# Side-chain replacements in an antibody Fv against a nuclear transport factor 2 family protein

The target is a nuclear transport factor 2 family protein from Streptomycetaceae.

Target sequence: MKTWTEQPAEADVEDTVRRYFEHLRARRIPEAEQLVDHTYTSVRHVLESLWSGSVEADGIVDGEESPFTAGEWERDFSWLDELALADFSWGHTGSHVYVTITYHERVIEVALSFWIKPTDAGWHLSGPATLW

Starting Fv, with VH and VL each numbered sequentially: VH: QVQLQQSGAELVRPGTSVKVSCKASGYRFTAFAMEWIKQRPGQGLEWIGVIDNREDTINYNEKFRVKATLTADKSSSTAYMQLSSLTSDDSAVYFCARSFFSYWGQGTLVTVSA VL: DIVMTQAAPSVPVTPGESVSISCRSSKSLDDLEEIILDFWFLQRPGQSPQVLIYRDHLRFSGVPDRFSGSGSGTAFTLRISRVEAEDVGVYYCMQSPEDYRTFGSGTRLEIK

Structure prediction before any mutation:
Amino acid sequence: MKTWTEQPAEADVEDTVRRYFEHLRARRIPEAEQLVDHTYTSVRHVLESLWSGSVEADGIVDGEESPFTAGEWERDFSWLDELALADFSWGHTGSHVYVTITYHERVIEVALSFWIKPTDAGWHLSGPATLW
Amino acid sequence: QVQLQQSGAELVRPGTSVKVSCKASGYRFTAFAMEWIKQRPGQGLEWIGVIDNREDTINYNEKFRVKATLTADKSSSTAYMQLSSLTSDDSAVYFCARSFFSYWGQGTLVTVSA
Amino acid sequence: DIVMTQAAPSVPVTPGESVSISCRSSKSLDDLEEIILDFWFLQRPGQSPQVLIYRDHLRFSGVPDRFSGSGSGTAFTLRISRVEAEDVGVYYCMQSPEDYRTFGSGTRLEIK
């Protein structure tokens, strides 16, 4: 688990979130899990939420099955290349950040929320929670 | 294509209850929360609350916590709002909207008349 | 907790001109950890509301580039360049603390 000895600067957290998505895009799930504590979620849940707010909302119609419903979600992560991390919105103490995401340059209806928390082992990044 | 189809207009008496439905299609119902909004004739928008069927959580505007009850039926992809103890102040158009508000139902007119 | 004020209930505009619509939030600086999201909506006559802008600059699908937002702190502005007849309606701002929503009072855009 990635940790910091003191509360990280916002830029360091943003770089870590970008690396998290780079690992996801490359199907490096264990590496992504080393950057973010998923105690209350899972990579599958995060990806399903992003899919629903992006690919499903843009082009999956009635009668087509989501790869998450079909159990095939790990086969192809290339759709993540169509997403962009468009904005980081910080709480004033630097312990909470919302990540706004676009698909084909338009805001999608899923944002990701991360928390920066102190623990006995240091400060770490927790989440993401999906927001609407 | 995403659609939110609301139930038809209601003409009801004071003191009774009414249940408005919002049927979702064109997306996976449990992937998004559902918002409810009130608009009285000639007036602005009031947020009633949101139901998140993934987490089974509901957040109400405190003004509506007693008046409104939000529920959802995953098997029919339908959200519901029940209004209780109706008065003339409850006469309004009620909208459902998917979270982040990109998609709205067409509105349901509720008229409370003696 | 949050009260959203749109000081102008109505703004007249000539087609082709630009217009700005303002919104002010009563949010206290003492609530500094909570992240608050800003939205702008248009409700055209006889229609359901339509979301336009998220935050101060991100447009939703189908929203023309002539719509833009700006703001800092508790003051927010929607700007519409080259106003067209289809832009007539009531504009609402909204702030969204986590899992709670508050709409502004609304500003009617009228073509002259």

All structures and binding outcomes here are computed predictions, and none comes from an experiment.

## Trial 1

VH Arg54, in CDR-H2, lies against target His45 and hydrogen-bonds to it and to Ser49. Does Arg54Tyr compromise recognition of the target?

No, predicted recognition improves greatly, and this variant becomes the parent, the design on which further replacements are made. Tyr54 loses both hydrogen bonds but stays against His45. The pose shifts, bringing VL Leu37 and Phe39 onto target Trp132. An aromatic ring probably suits the histidine, although the gain may also come from the new pose.

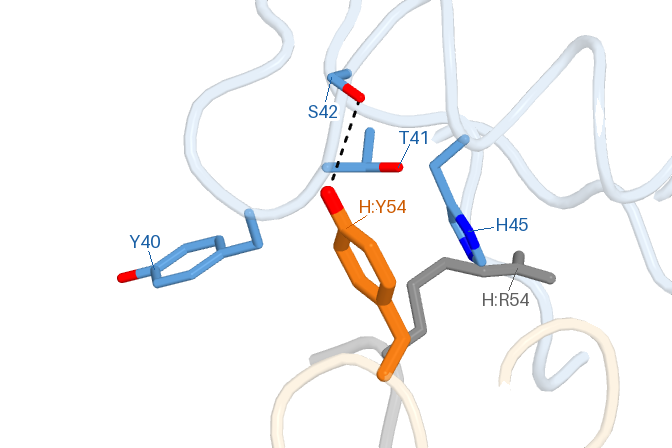
VH Arg54Tyr near target Tyr40, Thr41, Ser42 and His45, with the old binder overlaid on the new pose (old side chain gray, new orange, target blue). These views use one predicted model apiece and draw its polar contacts as dashes; the text counts only contacts that most of the models share.

## Trial 2

VH Val50, in CDR-H2, has no stable contact with the target. If we make Val50Phe, do we lose affinity?

Yes, predicted affinity falls sharply, so valine stays. Phe50 only grazes target Trp132, while VH Phe100, VL Phe39 and VL Ser96 lose their packing against it. The larger ring probably crowds the residues that hold the tryptophan.

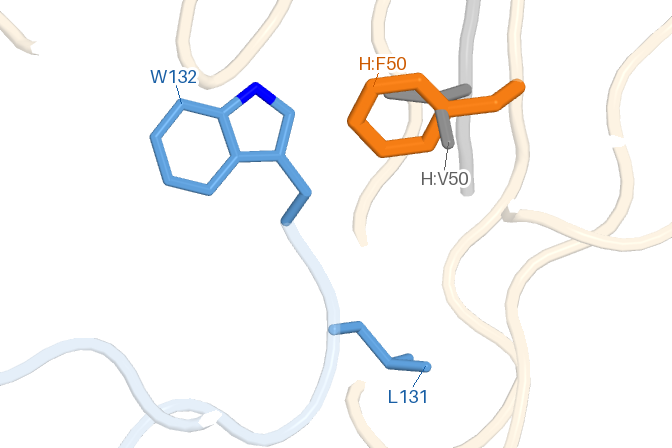
VH Val50Phe beside target Leu131 and Trp132.

## Trial 3

VH Arg98, in CDR-H3, forms salt bridges with target Glu56 and Glu109. VL Glu34, in CDR-L1, brushes target Gly91, His96 and Trp115. Do VH Arg98Asn and VL Glu34Tyr together impair binding?

Yes, predicted binding is severely impaired, and both are dropped. The variant cannot be placed reliably on the target, so its contacts are unknown. Removing a positive charge between two glutamates is a plausible cause, but the bulky tyrosine may contribute.

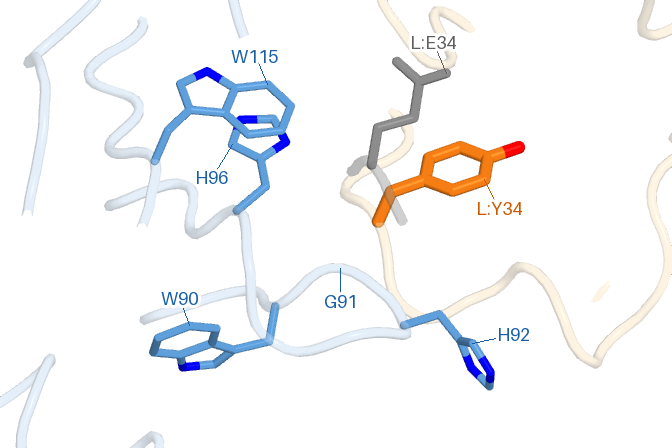
VL Glu34Tyr, overlaid on the parent's pose, near target Gly91, His96 and Trp115.

## Trial 4

In CDR-L2, VL Leu58 lightly touches target Val107, and VL Phe60 grazes target Glu109. Can the variant with Leu58Asp and Phe60Asp out-bind the parent?

No, it is predicted to fall far short and is discarded. Neither aspartate holds a contact, and the pose shifts. VL Arg55 loses its bonds to target Asp87 and Ser89, and VL Ile35 leaves target Trp90. Two carboxylates are probably a poor match for a surface of valine and glutamate.

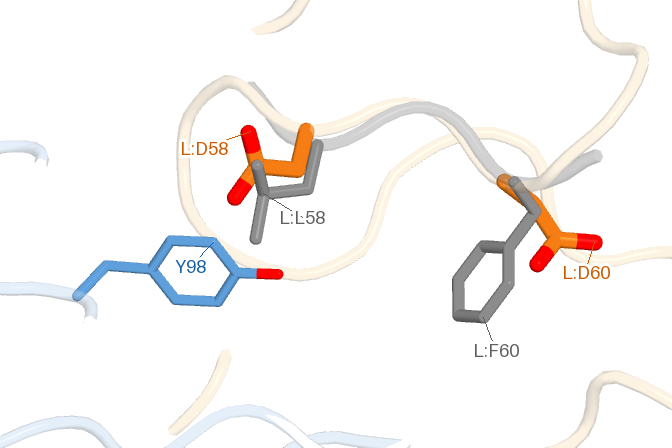
VL Leu58Asp and Phe60Asp with target Tyr98, the old binder overlaid on the new pose.

## Trial 5

VH Glu55, in CDR-H2, just reaches target Tyr40, and VL Glu33, in CDR-L1, rests against target Thr93. Is binding enhanced by VH Glu55Gln with VL Glu33Asp?

Yes, predicted binding is enhanced, and both pass into the parent. Gln55 packs against Tyr40 and hydrogen-bonds to its backbone, while Asp33 adds a hydrogen bond to Thr93. The amide offers a donor that glutamate lacks, and the shorter acid may align better, but this trial cannot separate their effects.

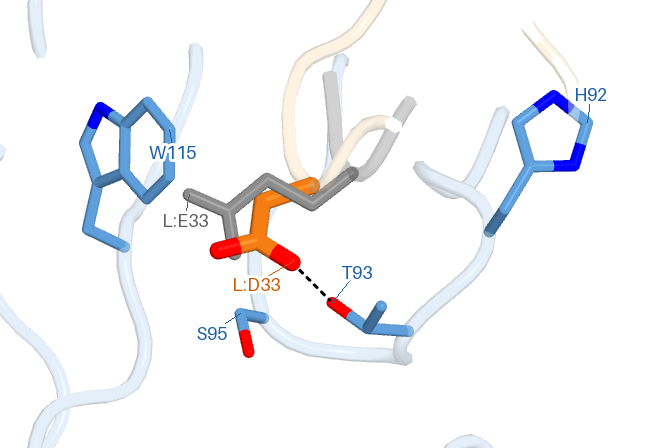
VL Glu33Asp near target His92, Thr93, Ser95 and Trp115.

## Trial 6

VL Leu37, in CDR-L1, sits against target Tyr98 and Trp132. Might Leu37Phe be expected to bind more poorly?

No, predicted binding is similar, and leucine stays. Phe37 touches the same two rings, while other contacts are both gained and lost. Either hydrophobic side chain seems adequate.

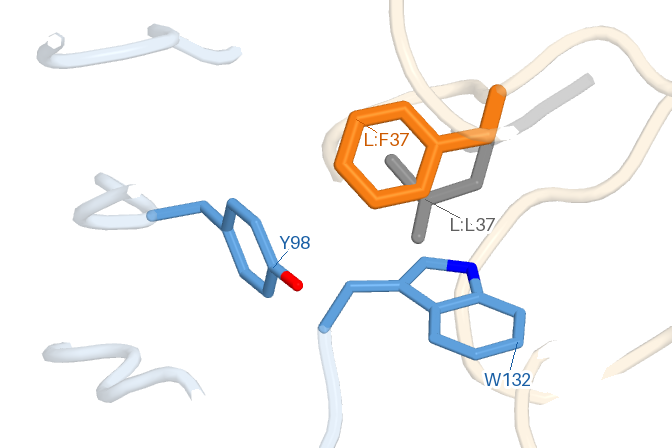
VL Leu37Phe beside target Tyr98 and Trp132.

## Trial 7

VH Arg28, in CDR-H1, touches target Ser66 and forms a salt bridge with target Glu48. The backbone of VL Pro97, in CDR-L3, hydrogen-bonds to target Trp132. Do VH Arg28Ile and VL Pro97Ser compromise recognition?

No, modelled recognition improves, and both join the parent. Ile28 packs against target Glu48, Glu64 and Ser66, while Ser97 only brushes Trp132. VH Phe100 gains a backbone hydrogen bond with Trp132, and VH Ala31 gains one with target Ser49, though VH Arg98 loses its bridge to target Glu109. The loops may settle more favorably, but neither replacement can be credited alone.

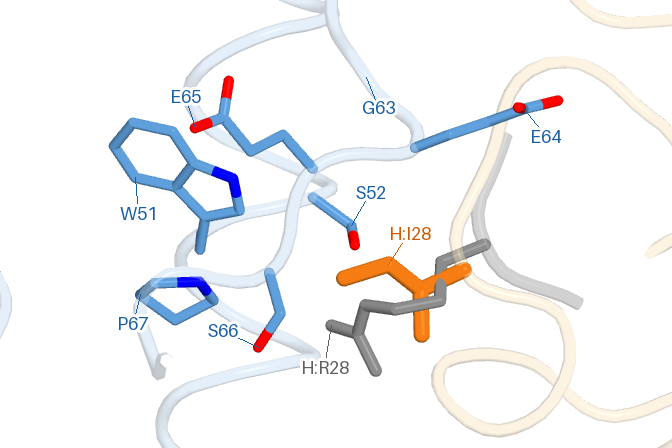
VH Arg28Ile near target Ser52, Glu64 and Ser66.

## Trial 8

The backbone of VH Gly26, in CDR-H1, hydrogen-bonds to target Glu64. VH Ser99, in CDR-H3, grazes target Trp132. If we make Gly26Phe and Ser99Thr, do we lose affinity?

No, predicted affinity is about the same, and the parent stands. Thr99 packs against Trp132, while Phe26 makes no lasting contact. A small gain may offset a small loss, or neither may matter.

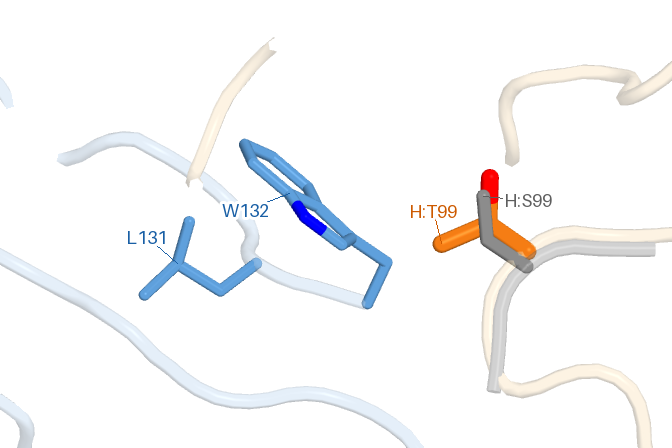
VH Ser99Thr beside target Leu131 and Trp132.

## Trial 9

VL Glu98, in CDR-L3, hydrogen-bonds to target Ser113 and Trp115 and lies against His96 and Trp132. Does Glu98Gln impair binding?

No, computed binding is left intact, and the parent keeps glutamate. Gln98 retains both hydrogen bonds and the Trp132 contact, suggesting that hydrogen bonding matters more here than charge.

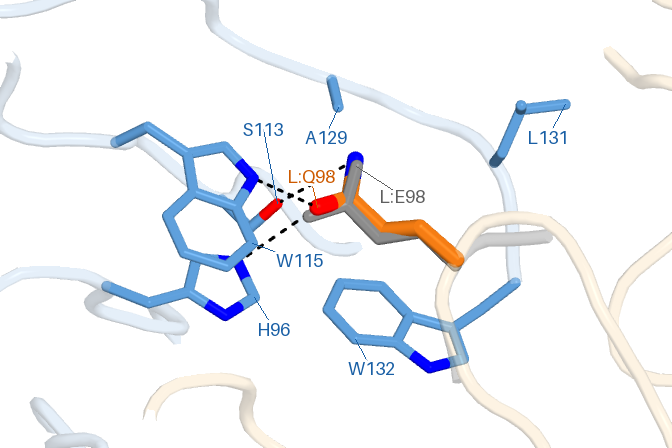
VL Glu98Gln among target His96, Ser113, Trp115 and Trp132.

## Trial 10

VL Asp33 touches target Thr93 and hydrogen-bonds to it. Can the reversion Asp33Glu out-bind the parent?

No, it ties in the prediction, and aspartate stays. Glu33 lies against target Ser95 and Trp115 instead. Since either acid serves, VH Gln55 may explain the gain in trial 5, although the parent has changed since then.

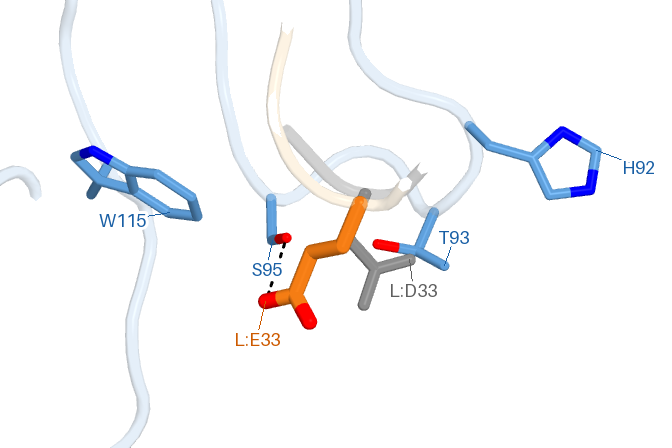
VL Asp33Glu near target Thr93, Ser95 and Trp115.

## Trial 11

The parent still has VL Asp33 hydrogen-bonded to target Thr93. Is binding enhanced by Asp33Tyr?

No, predicted binding is diminished, and tyrosine is rejected. Tyr33 touches Thr93 without the hydrogen bond, and the backbone bond between VL Leu32 and target His92 disappears. Glutamate also lacked the Thr93 bond, so ring bulk or lost charge is the likelier cause.

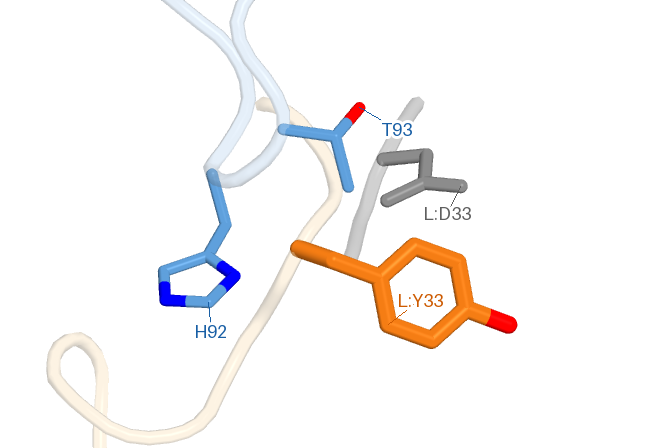
VL Asp33Tyr beside target His92 and Thr93.

## Trial 12

VH Phe100, in CDR-H3, packs against target Glu109, Val110 and Trp132, sharing a backbone hydrogen bond with the last. Might Phe100Tyr be expected to bind more poorly?

No, similar binding is expected, and phenylalanine stays. Tyr100 keeps those contacts and adds hydrogen bonds to the backbone of target Ala111 and Thr130. The cost of burying a hydroxyl, or lost contacts at VL Ile35 and Arg55, may cancel the benefit.

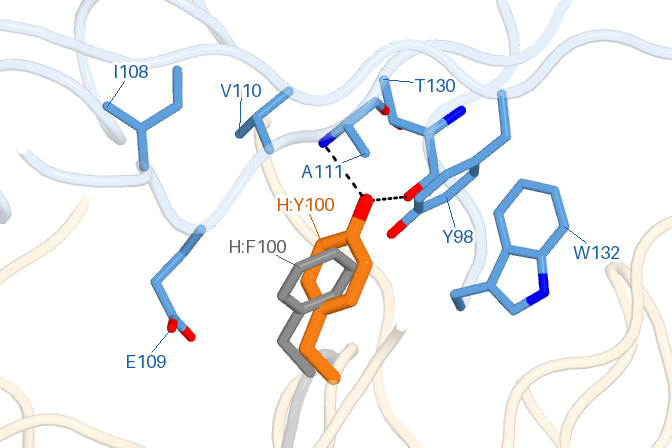
VH Phe100Tyr among target Glu109, Val110, Ala111, Thr130 and Trp132.

## Trial 13

VH Tyr103, in CDR-H3, makes glancing contact with target Glu56. Does Tyr103Arg compromise recognition?

No, predicted recognition is essentially unaffected, and the parent stands. Arg103 forms a salt bridge with Glu56, and VH Arg98 regains its bridge to target Glu109. These pairs may only repay the cost of taking their charges out of water.

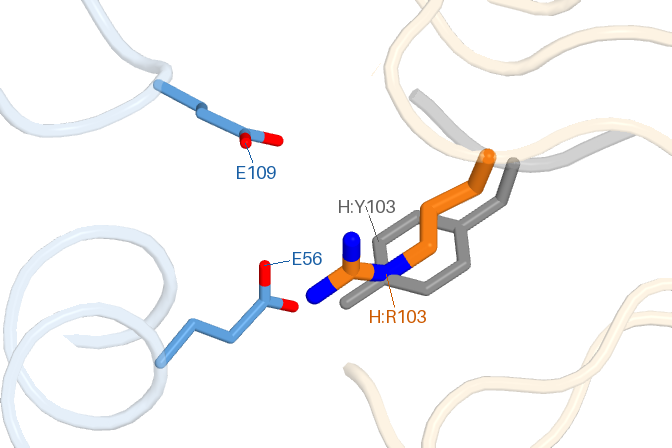
VH Tyr103Arg near target Glu56 and Glu109.

## Trial 14

VL Arg55, in CDR-L2, forms a salt bridge with target Asp87, hydrogen-bonds to Ser89 and Thr100, and rests on Tyr98. VL Asp33 bonds to target Thr93. If we make Asp33Gln and Arg55Ile, do we lose affinity?

Yes, predicted affinity falls, and neither is kept. Gln33 touches target Thr93 and Trp115 without a hydrogen bond, and Ile55 retains only the Tyr98 contact. Losing arginine's polar network is a plausible cause, but so is losing the acid at VL position 33.

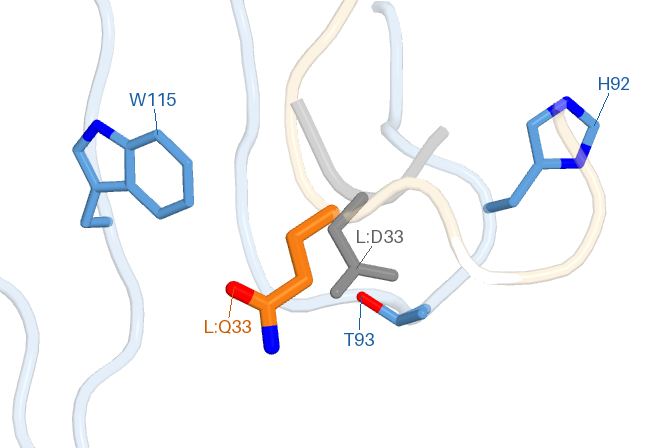
VL Asp33Gln near target His92, Thr93 and Trp115.

## Trial 15

VH Gly26 bonds through its backbone to target Glu64. VH Tyr54 now touches target Thr41 and His45 and hydrogen-bonds to Ser42. Do Gly26Asn and Tyr54His impair binding?

No, modelled binding is left intact, and the parent is unchanged. Asn26 brushes target Val61, and His54 keeps only the His45 contact. This fits the idea that a ring against His45 matters more than tyrosine's hydrogen bond.

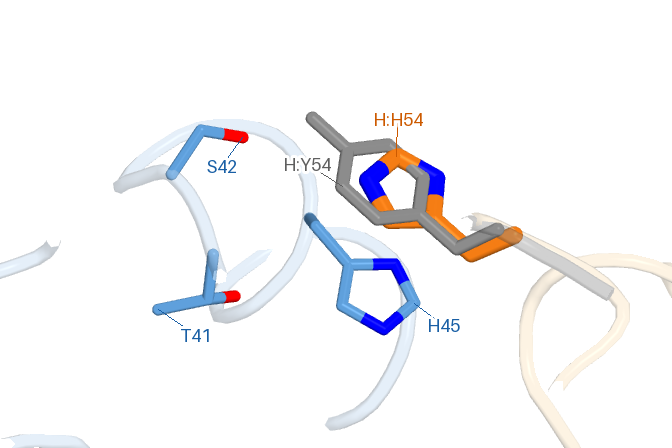
VH Tyr54His beside target Thr41, Ser42 and His45.

## Trial 16

VH Phe100 lies against target Glu109, Val110 and Trp132, and VL Arg101, in CDR-L3, just reaches that tryptophan. Can the variant with VH Phe100Asn and VL Arg101His out-bind the parent?

No, a tie is predicted, and neither is adopted. Asn100 still touches Glu109 and Trp132 and hydrogen-bonds to the Glu109 backbone, while His101 has no lasting contact. New polar contacts may compensate for the missing ring.

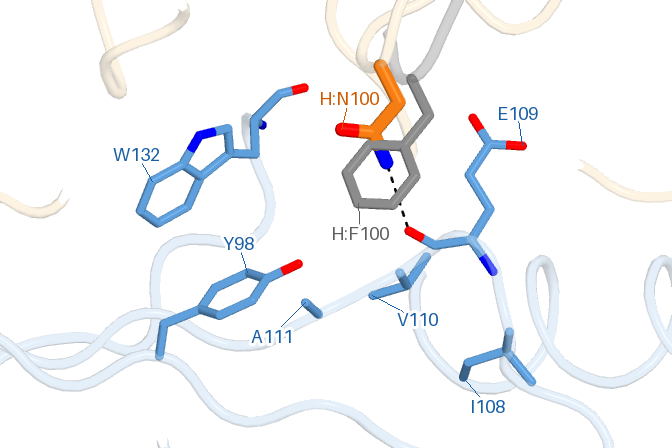
VH Phe100Asn near target Glu109, Val110 and Trp132.

## Trial 17

VL Asp31, in CDR-L1, lightly touches target His92. Is binding enhanced by Asp31Asn?

No, predicted binding is essentially unaltered, and aspartate stays. Asn31 touches His92 just as lightly, so this charge probably contributes little.

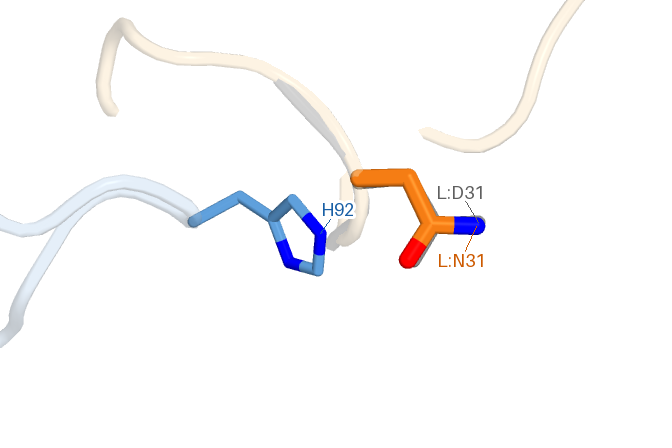
VL Asp31Asn beside target His92.

## The final design and what the target favors

The best design is the parent from trial 7, carrying VH Arg28Ile, Arg54Tyr and Glu55Gln with VL Glu33Asp and Pro97Ser. It is predicted to bind far better than the starting Fv, and its interface is modelled with confidence.

Final sequence: VH: QVQLQQSGAELVRPGTSVKVSCKASGYIFTAFAMEWIKQRPGQGLEWIGVIDNYQDTINYNEKFRVKATLTADKSSSTAYMQLSSLTSDDSAVYFCARSFFSYWGQGTLVTVSA VL: DIVMTQAAPSVPVTPGESVSISCRSSKSLDDLDEIILDFWFLQRPGQSPQVLIYRDHLRFSGVPDRFSGSGSGTAFTLRISRVEAEDVGVYYCMQSSEDYRTFGSGTRLEIK

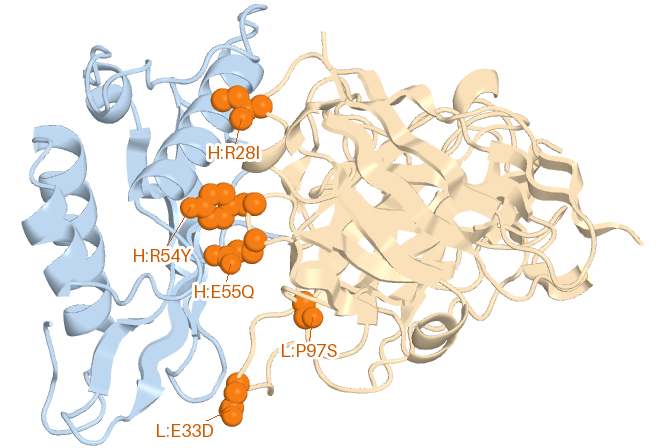
The final complex, with the target pale blue, the binder pale orange and side chains that differ from the start as orange spheres.

In VH, the predictions favor an aromatic ring at position 54 against target His45, the only gain traced to a single replacement. They also favor Gln55 by target Tyr40 and Ile28 by target Glu48, Glu64 and Ser66, though each arrived with a VL replacement. Arg98, paired with target Glu56, appears worth keeping. Position 100, against target Glu109 and Trp132, accepts phenylalanine, tyrosine or, in one paired trial, asparagine.

In VL, they favor an acid at position 33 near target Thr93, a hydrophobic side chain at 37 against target Tyr98 and Trp132, and a hydrogen-bonding one at 98 for target Ser113 and Trp115. VL Ile35 packs broadly but is untested, and VL Arg55 seems suited to target Asp87 and its polar neighbors.

The predictions disfavor phenylalanine at VH 50, tyrosine at VL 33 and paired aspartates at VL 58 and 60, as well as the double replacements that remove VH Arg98 or VL Arg55. Extra hydrogen bonds or salt bridges do not by themselves ensure better predicted binding.